Biochemist: The target is the ATP-dependent Clp protease adapter ClpS from an unclassified Rhizobium: MSDNNTIITPKTVVKPKVEKPRLYKVMLFNDDYTPREFVLAVLNAVFKTGESAGYRIMMTAHKLGKSVVAVYTRDVAETKVKEAMDWSKQAGFPLMFTAEPEE

The starting minibinder is: MSEERKRLAEKARKKVEEAFENGASPEELFKLFKKELREVIKNEEEFEKILKRVEKVYEFYKKSYSKAPLEIFLAAMKSHFRYISGDAEKF

Structure prediction before any mutation:
Amino acid sequence: MSDNNTIITPKTVVKPKVEKPRLYKVMLFNDDYTPREFVLAVLNAVFKTGESAGYRIMMTAHKLGKSVVAVYTRDVAETKVKEAMDWSKQAGFPLMFTAEPEE
Amino acid sequence: MSEERKRLAEKARKKVEEAFENGASPEELFKLFKKELREVIKNEEEFEKILKRVEKVYEFYKKSYSKAPLEIFLAAMKSHFRYISGDAEKF
Repeated sequence: MSDNNTIITPKTVVKPKVEKPRLYKVMLFNDDYTPREFVLAVLNAVFKTGESAGYRIMMTAHKLGKSVVAVYTRDVAETKVKEAMDWSKQAGFPLMFTAEPEE
Repeated sequence: MSEERKRLAEKARKKVEEAFENGASPEELFKLFKKELREVIKNEEEFEKILKRVEKVYEFYKKSYSKAPLEIFLAAMKSHFRYISGDAEKF
């Protein structure tokens, strides 16, 4: 915790509000080494895209350099990114994903 | 790359895929991969390099807590044969 500023929040109400979870985009980045069928397998197995959507996601990254794979809460997004990248590392491929705040 | 090596790599990839579709266990798939890879790659250093990468995926599959499907292990085996055959479609 770092309170870098002098902002003081007054204590008025103890009842917590239900906050909307901060959402994170999982991004896939193109590379020119990883075989497409490996990319599709990771998308399907880790992110549950299905064949059709996985192919679209992959081709968007191919054409534009990156693509949105899915949106999750932070912890889920970070966990799935780590899973996907760990599989890629073991197989010897440079496949890259990130988890970025949607807003 | 010789046409014979390309043909052998394609056959090996299809054998692994077929074994998966016929219900081969992960252990059986890895044994088949190793056997087929030996037939395609004669150079010992090249063989060991590829085998080690796929073996790491197999070991990671066995330790996975995410229940990632066998699909990724299969894709790793097939992808390395596609590289050998020169028909890997790159991302």

Structural biologist: All structures and binding effects here are computed predictions, not experimental measurements.

Biochemist: What does the first trial, binder Lys90 to Tyr, do?

Structural biologist: It scores below the starting design, which remains the baseline. Lys90, in the binder's tail loop, lies against target Asp32 and hydrogen-bonds through its backbone to Arg36. Tyrosine yields no reliable pose, but losing a positive charge beside an aspartate may matter.

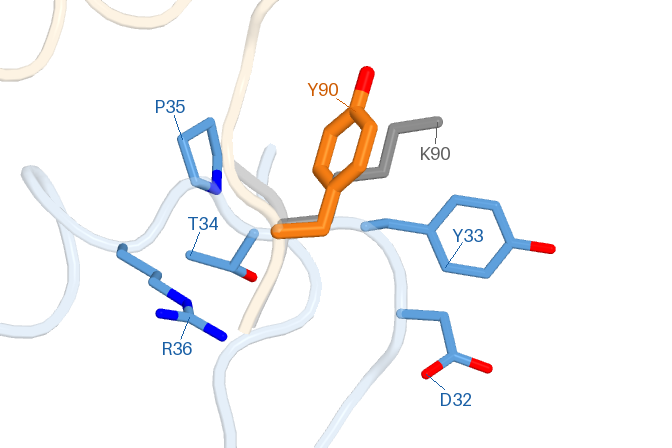
Binder Lys90 to Tyr near target Asp32 and Arg36, with the old side chain gray, the new one orange and target residues blue. Throughout, dashed lines are the polar contacts of just the one model drawn; the text counts only contacts that most of the models share.

Biochemist: And Ile72 to Asn, in the binder's fourth helix?

Structural biologist: That is far inferior by the score. Ile72 nestles among target Phe38, Ala41, Val42, Ala45 and Trp87. The variant cannot be placed with confidence; presumably a polar amide is costly to bury in this hydrophobic patch.

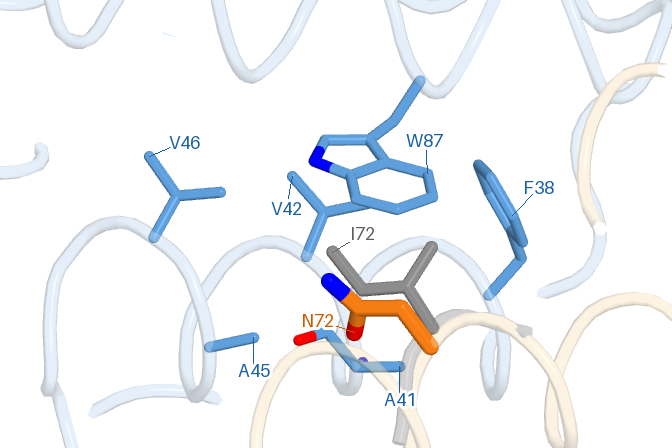
Ile72 to Asn, laid onto the earlier design's pose, among target Phe38, Val42 and Trp87.

Biochemist: What about Ile72 to Val?

Structural biologist: It scores level with the baseline, so isoleucine stays. Valine keeps target Phe38, Val42 and Trp87 but loses the alanines, and binder Lys78 loses its salt bridge to target Glu37. Hydrophobic character seems more important here than exact size.

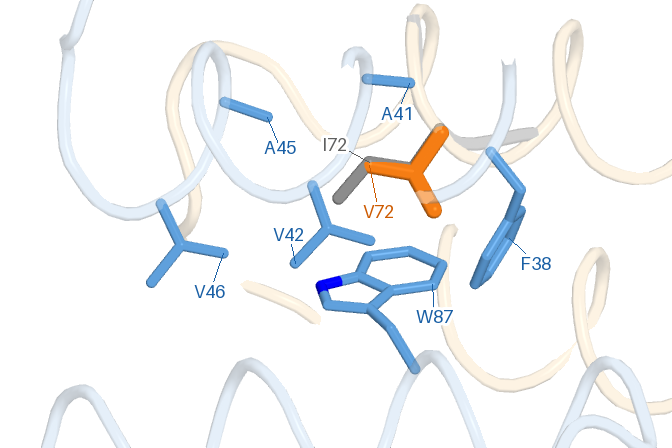
Ile72 to Val among target Phe38, Ala41, Val42, Ala45 and Trp87.

Biochemist: How does Phe91 to Leu fare, at the binder's C-terminus?

Structural biologist: It is superior by the score and becomes the baseline. Phenylalanine fills a target pocket lined by Leu28, Phe29, Asn30, Thr34, Val39, Met58, Ala61 and Leu95. Leucine packs against just Asn30, Asp31, Val39 and Met58, keeping the backbone hydrogen bonds to Thr34 and His62. A smaller, more flexible hydrophobe may fit more comfortably.

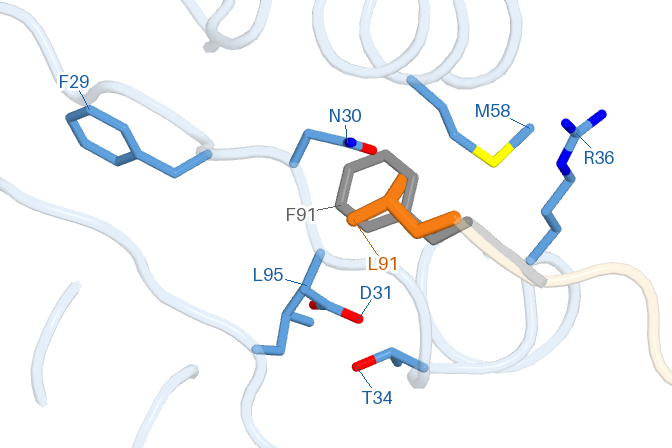
Phe91 to Leu near target Asn30, Asp31, Thr34 and Met58.

Biochemist: And Glu71 to Met, in the binder's fourth helix?

Structural biologist: This scores far above the baseline and is carried forward with Leu91. Glutamate rests on target Ala41 and Asn44, hydrogen-bonding to the latter, whereas methionine only grazes Ala41. The contacts don't explain the gain. Perhaps it helps to remove a charge next to the hydrophobic patch, or methionine stabilizes the helix.

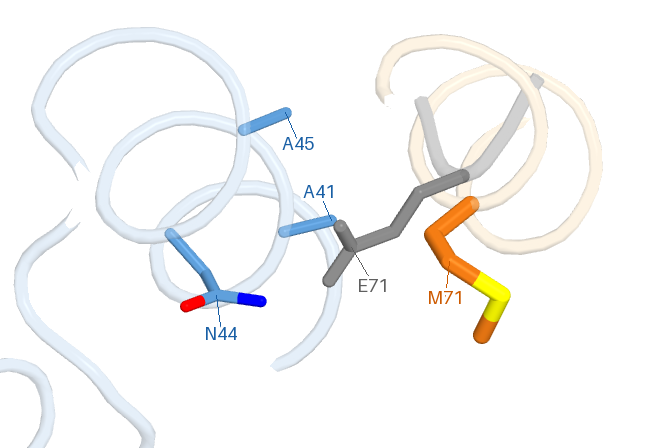
Glu71 to Met beside target Ala41, Asn44 and Ala45.

Biochemist: With Met71 present, what does binder Leu91 to Phe give?

Structural biologist: An inferior score, so leucine stays. The ring regains target Leu28, Phe29, Ala61 and Leu95, and a backbone bond to His62, absent from the current baseline, reappears. However, binder Lys90 loses target Asp32 and Tyr33, and binder Ala68 loses target Ala45. Accommodating the ring may compromise the fit elsewhere.

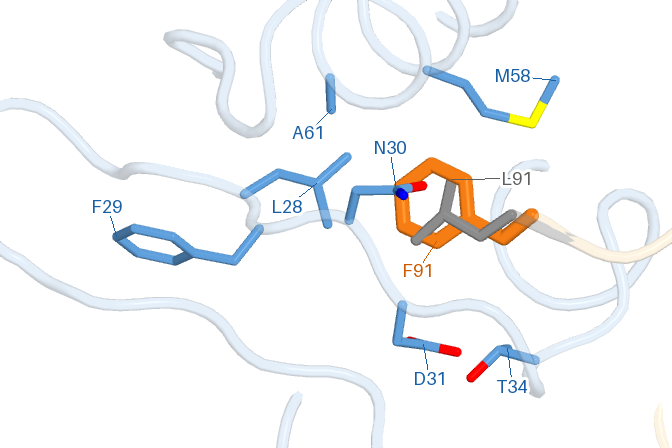
Leu91 to Phe among target Leu28, Phe29, Met58 and Ala61.

Biochemist: What happens with Phe60 to Ile, in the binder's third helix?

Structural biologist: The score is essentially unchanged, and Phe60 is retained. Its ring lies across target Asp86, Trp87 and Gln90. Isoleucine gives up Asp86, and binder Tyr61 loses target Trp87, so those contacts appear dispensable.

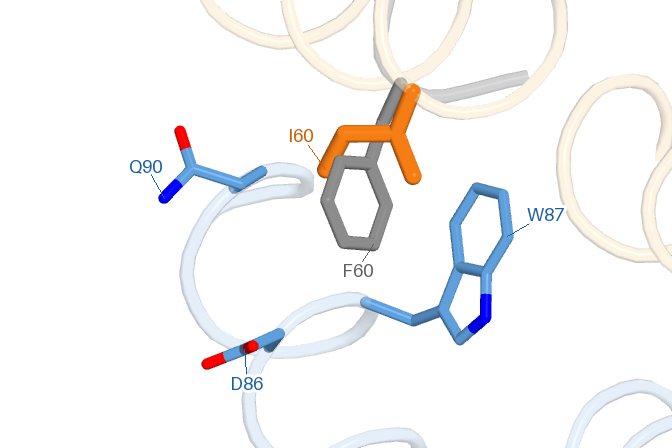
Phe60 to Ile against target Asp86, Trp87 and Gln90.

Biochemist: And Arg53 to Leu, in that same helix?

Structural biologist: It scores about even, leaving the baseline as it is. Both side chains touch target Ala91 and Gly92. Arginine makes no salt bridge to the target, so its charge probably contributes little.

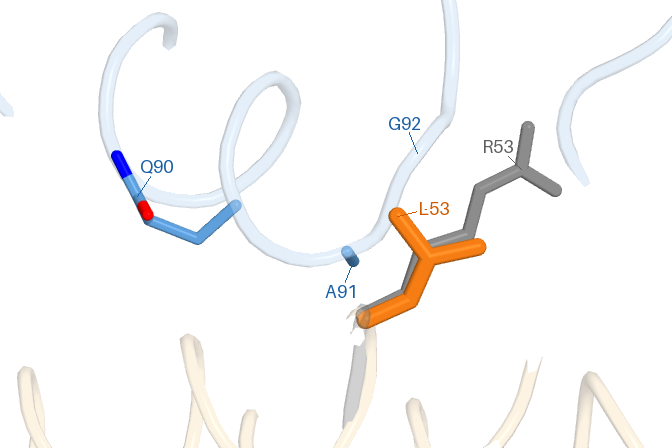
Arg53 to Leu near target Gln90, Ala91 and Gly92.

Biochemist: How about Glu89 to Pro, in the binder's tail?

Structural biologist: It falls far below the baseline score. Proline keeps glutamate's packing and backbone hydrogen bond with target Arg36, but binder Lys90 gains target Thr34 while binder Leu91 loses target Met58. The substitution removes a negative charge near an arginine, and its rigid ring may also reposition the tail.

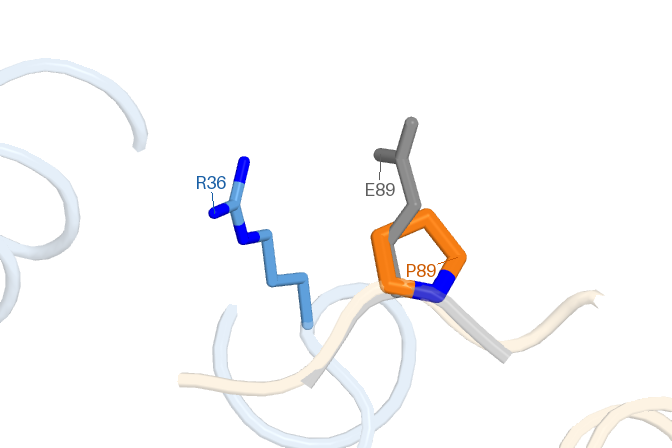
Glu89 to Pro beside target Arg36.

Biochemist: What does Lys56 to Asp do in the binder's third helix?

Structural biologist: It ties with the baseline, near enough, and is not kept. Either residue leans on target Gln90. That partner is neutral, which may be why reversing the charge matters so little.

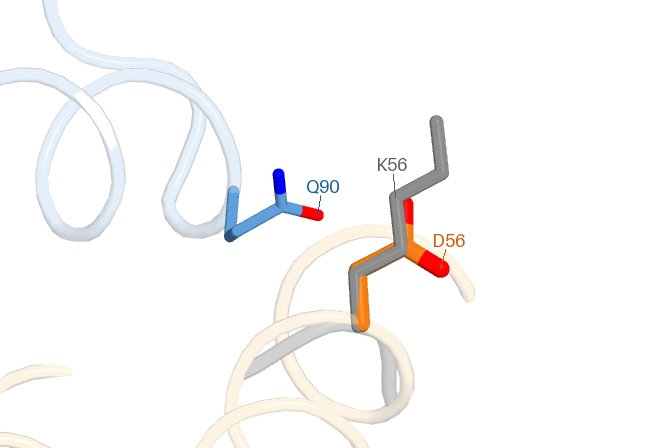
Lys56 to Asp beside target Gln90.

Biochemist: And binder Leu91 to Asn?

Structural biologist: By the score, it is far inferior. Asparagine hydrogen-bonds to target Asp31 and the Phe29 backbone, its own backbone bonds to Thr34 and His62, and binder Glu89 gains a salt bridge to target Arg36. Yet leucine's packing on Asn30, Asp31 and Met58 disappears. The polar bonds apparently cannot repay the cost of burying an amide in place of a hydrophobe.

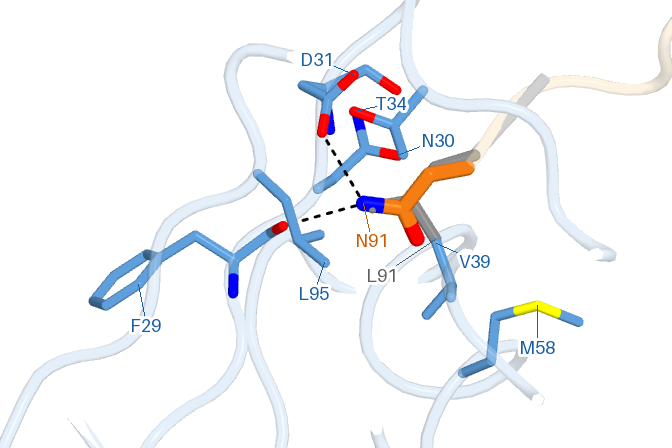
Leu91 to Asn among target Phe29, Asp31, Thr34 and Val39.

Biochemist: What of Ser79 to Phe, in the binder's fourth helix?

Structural biologist: The variant scores far below the baseline. Like serine, phenylalanine touches target Pro35 and Phe93. But binder Ala76 loses target Phe38, and binder Arg53 and His80 lose, respectively, their packing and backbone-directed hydrogen bond with target Ala91. The ring probably wedges the surfaces apart.

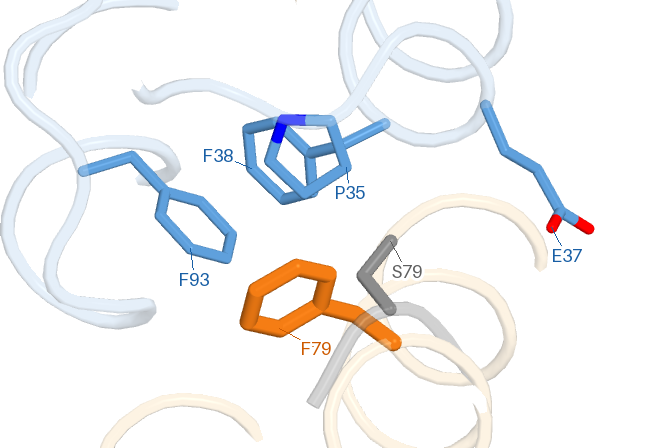
Ser79 to Phe near target Pro35, Phe38 and Phe93.

Biochemist: And Ser79 to Leu?

Structural biologist: Also far inferior by the score. There is no trustworthy pose to inspect, but together the substitutions suggest that serine's niche against target Pro35 and Phe93 has little room for bulk.

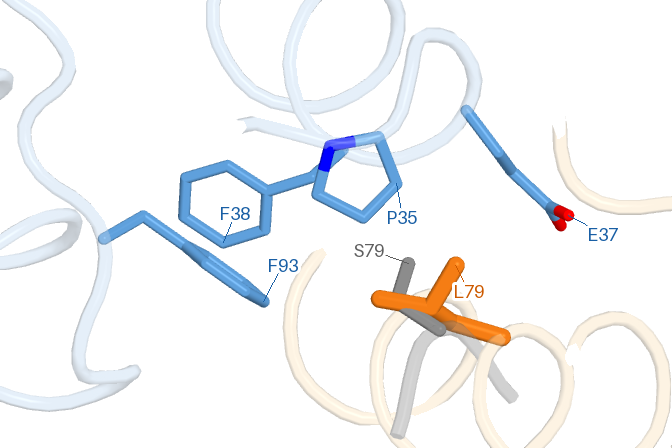
Ser79 to Leu near target Pro35, Phe38 and Phe93.

Biochemist: How does binder Phe60 to Trp compare?

Structural biologist: It scores far below the baseline. Tryptophan meets the same target residues, Asp86, Trp87 and Gln90, so the contacts leave this unexplained. Since isoleucine is tolerated, the larger ring may exceed a size limit.

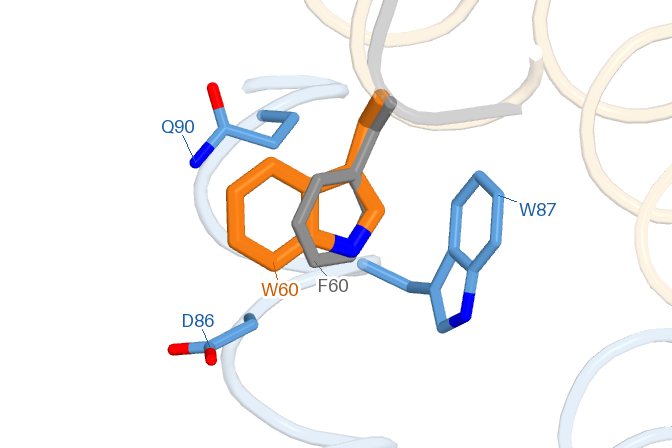
Phe60 to Trp against target Asp86, Trp87 and Gln90.

Biochemist: And Lys90 to Gln, in the binder's tail?

Structural biologist: The score marks it as far inferior. Glutamine preserves lysine's packing on target Asp32 and Tyr33 and its backbone bond to Arg36, while binder Ala75 gains target Glu37. With no contact lost, I suspect the missing positive charge near Asp32, although the baseline shows no salt bridge there.

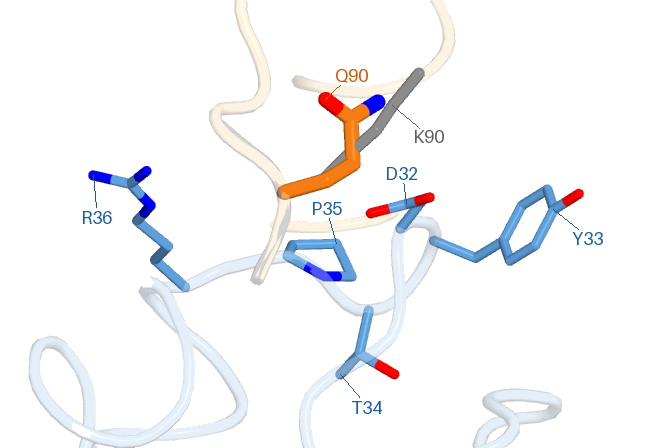
Lys90 to Gln beside target Asp32, Tyr33 and Arg36.

Biochemist: What does binder Glu89 to Leu give?

Structural biologist: A score below the baseline, though by less than with proline. The packing and backbone bond with target Arg36 persist. Both replacements remove the carboxylate, which suggests that attraction to the arginine helps.

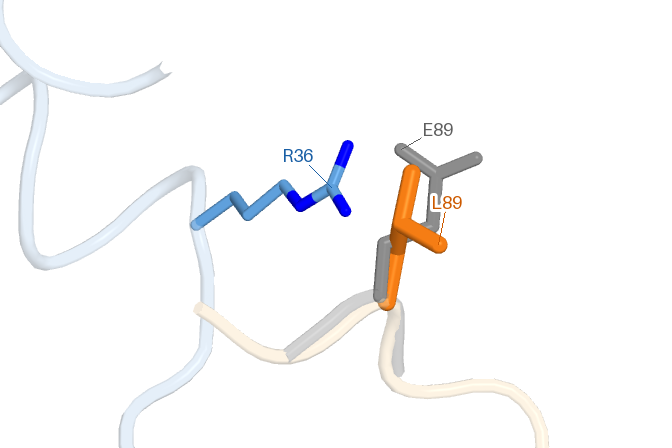
Glu89 to Leu beside target Arg36.

Biochemist: And binder Lys90 to His?

Structural biologist: It lands far below the baseline score. As with glutamine, the contacts with target Asp32, Tyr33 and Arg36 survive, and binder Ala75 picks up target Glu37. Histidine is mostly uncharged at neutral pH, so a preference for positive charge would fit every replacement tried here.

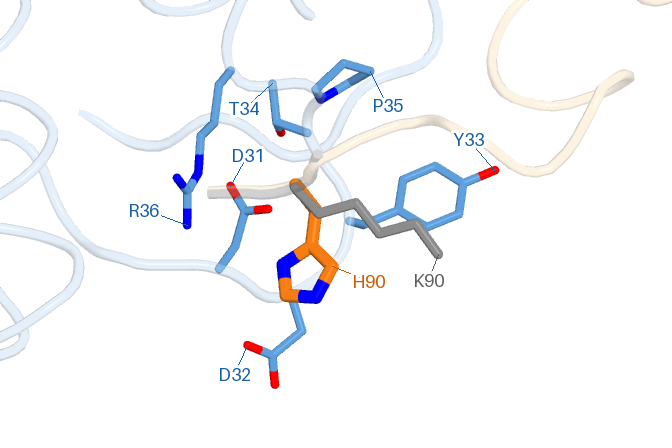
Lys90 to His near target Asp31, Asp32, Tyr33 and Arg36.

Biochemist: What about binder Leu91 to Pro?

Structural biologist: Far inferior by the score, and its placement is uncertain. Proline lacks leucine's reach toward target Val39 and Met58. It also has no backbone NH, which could disrupt the pairing with target Thr34.

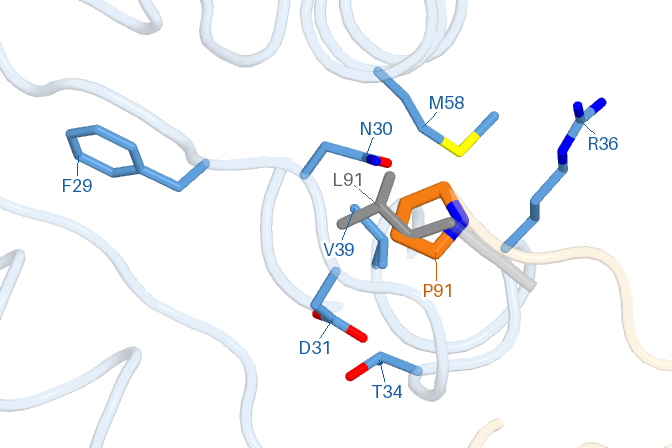
Leu91 to Pro near target Thr34, Val39 and Met58.

Biochemist: Which design comes out best overall?

Structural biologist: The one combining Phe91 to Leu with Glu71 to Met. It scores far above the start and has a confidently predicted interface: MSEERKRLAEKARKKVEEAFENGASPEELFKLFKKELREVIKNEEEFEKILKRVEKVYEFYKKSYSKAPLMIFLAAMKSHFRYISGDAEKL

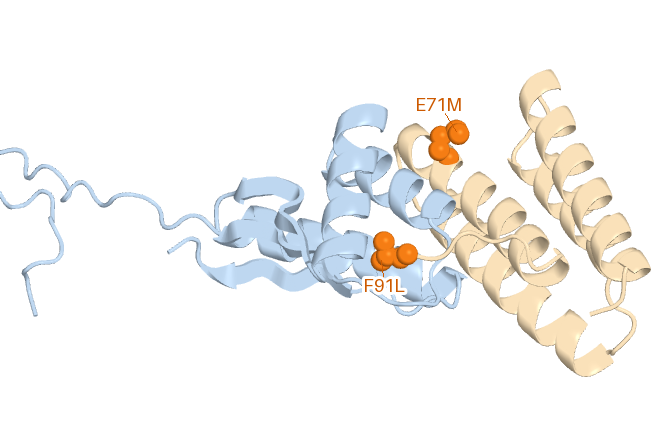
The final complex, with the target pale blue, the binder pale orange and side chains that differ from the start as orange spheres.

Biochemist: So what does this target want from a binder?

Structural biologist: The predictions favor a tail that pairs its backbone with target Thr34 and Arg36 and places leucine at binder position 91, against target Val39 and Met58. Leucine is preferred to phenylalanine, and strongly to asparagine or proline. Before it, Glu89 and Lys90 are favored, probably because they complement target Arg36 and Asp32.

In the binder's fourth helix, the predictions favor isoleucine or valine at 72 against target Phe38, Val42 and Trp87, a small residue at 79, and methionine over glutamate at 71. Binder His80, Arg82 and Tyr83 add polar bonds to target Ala91, Glu37 and Tyr33, respectively, but their importance is untested. In the third helix, phenylalanine or isoleucine suits position 60 against target Trp87, while 53 and 56 tolerate the substitutions tried.

For predicted binding, avoid burying an amide at 72 or 91, adding bulk at 60 or 79, and removing the charges at 89 and 90.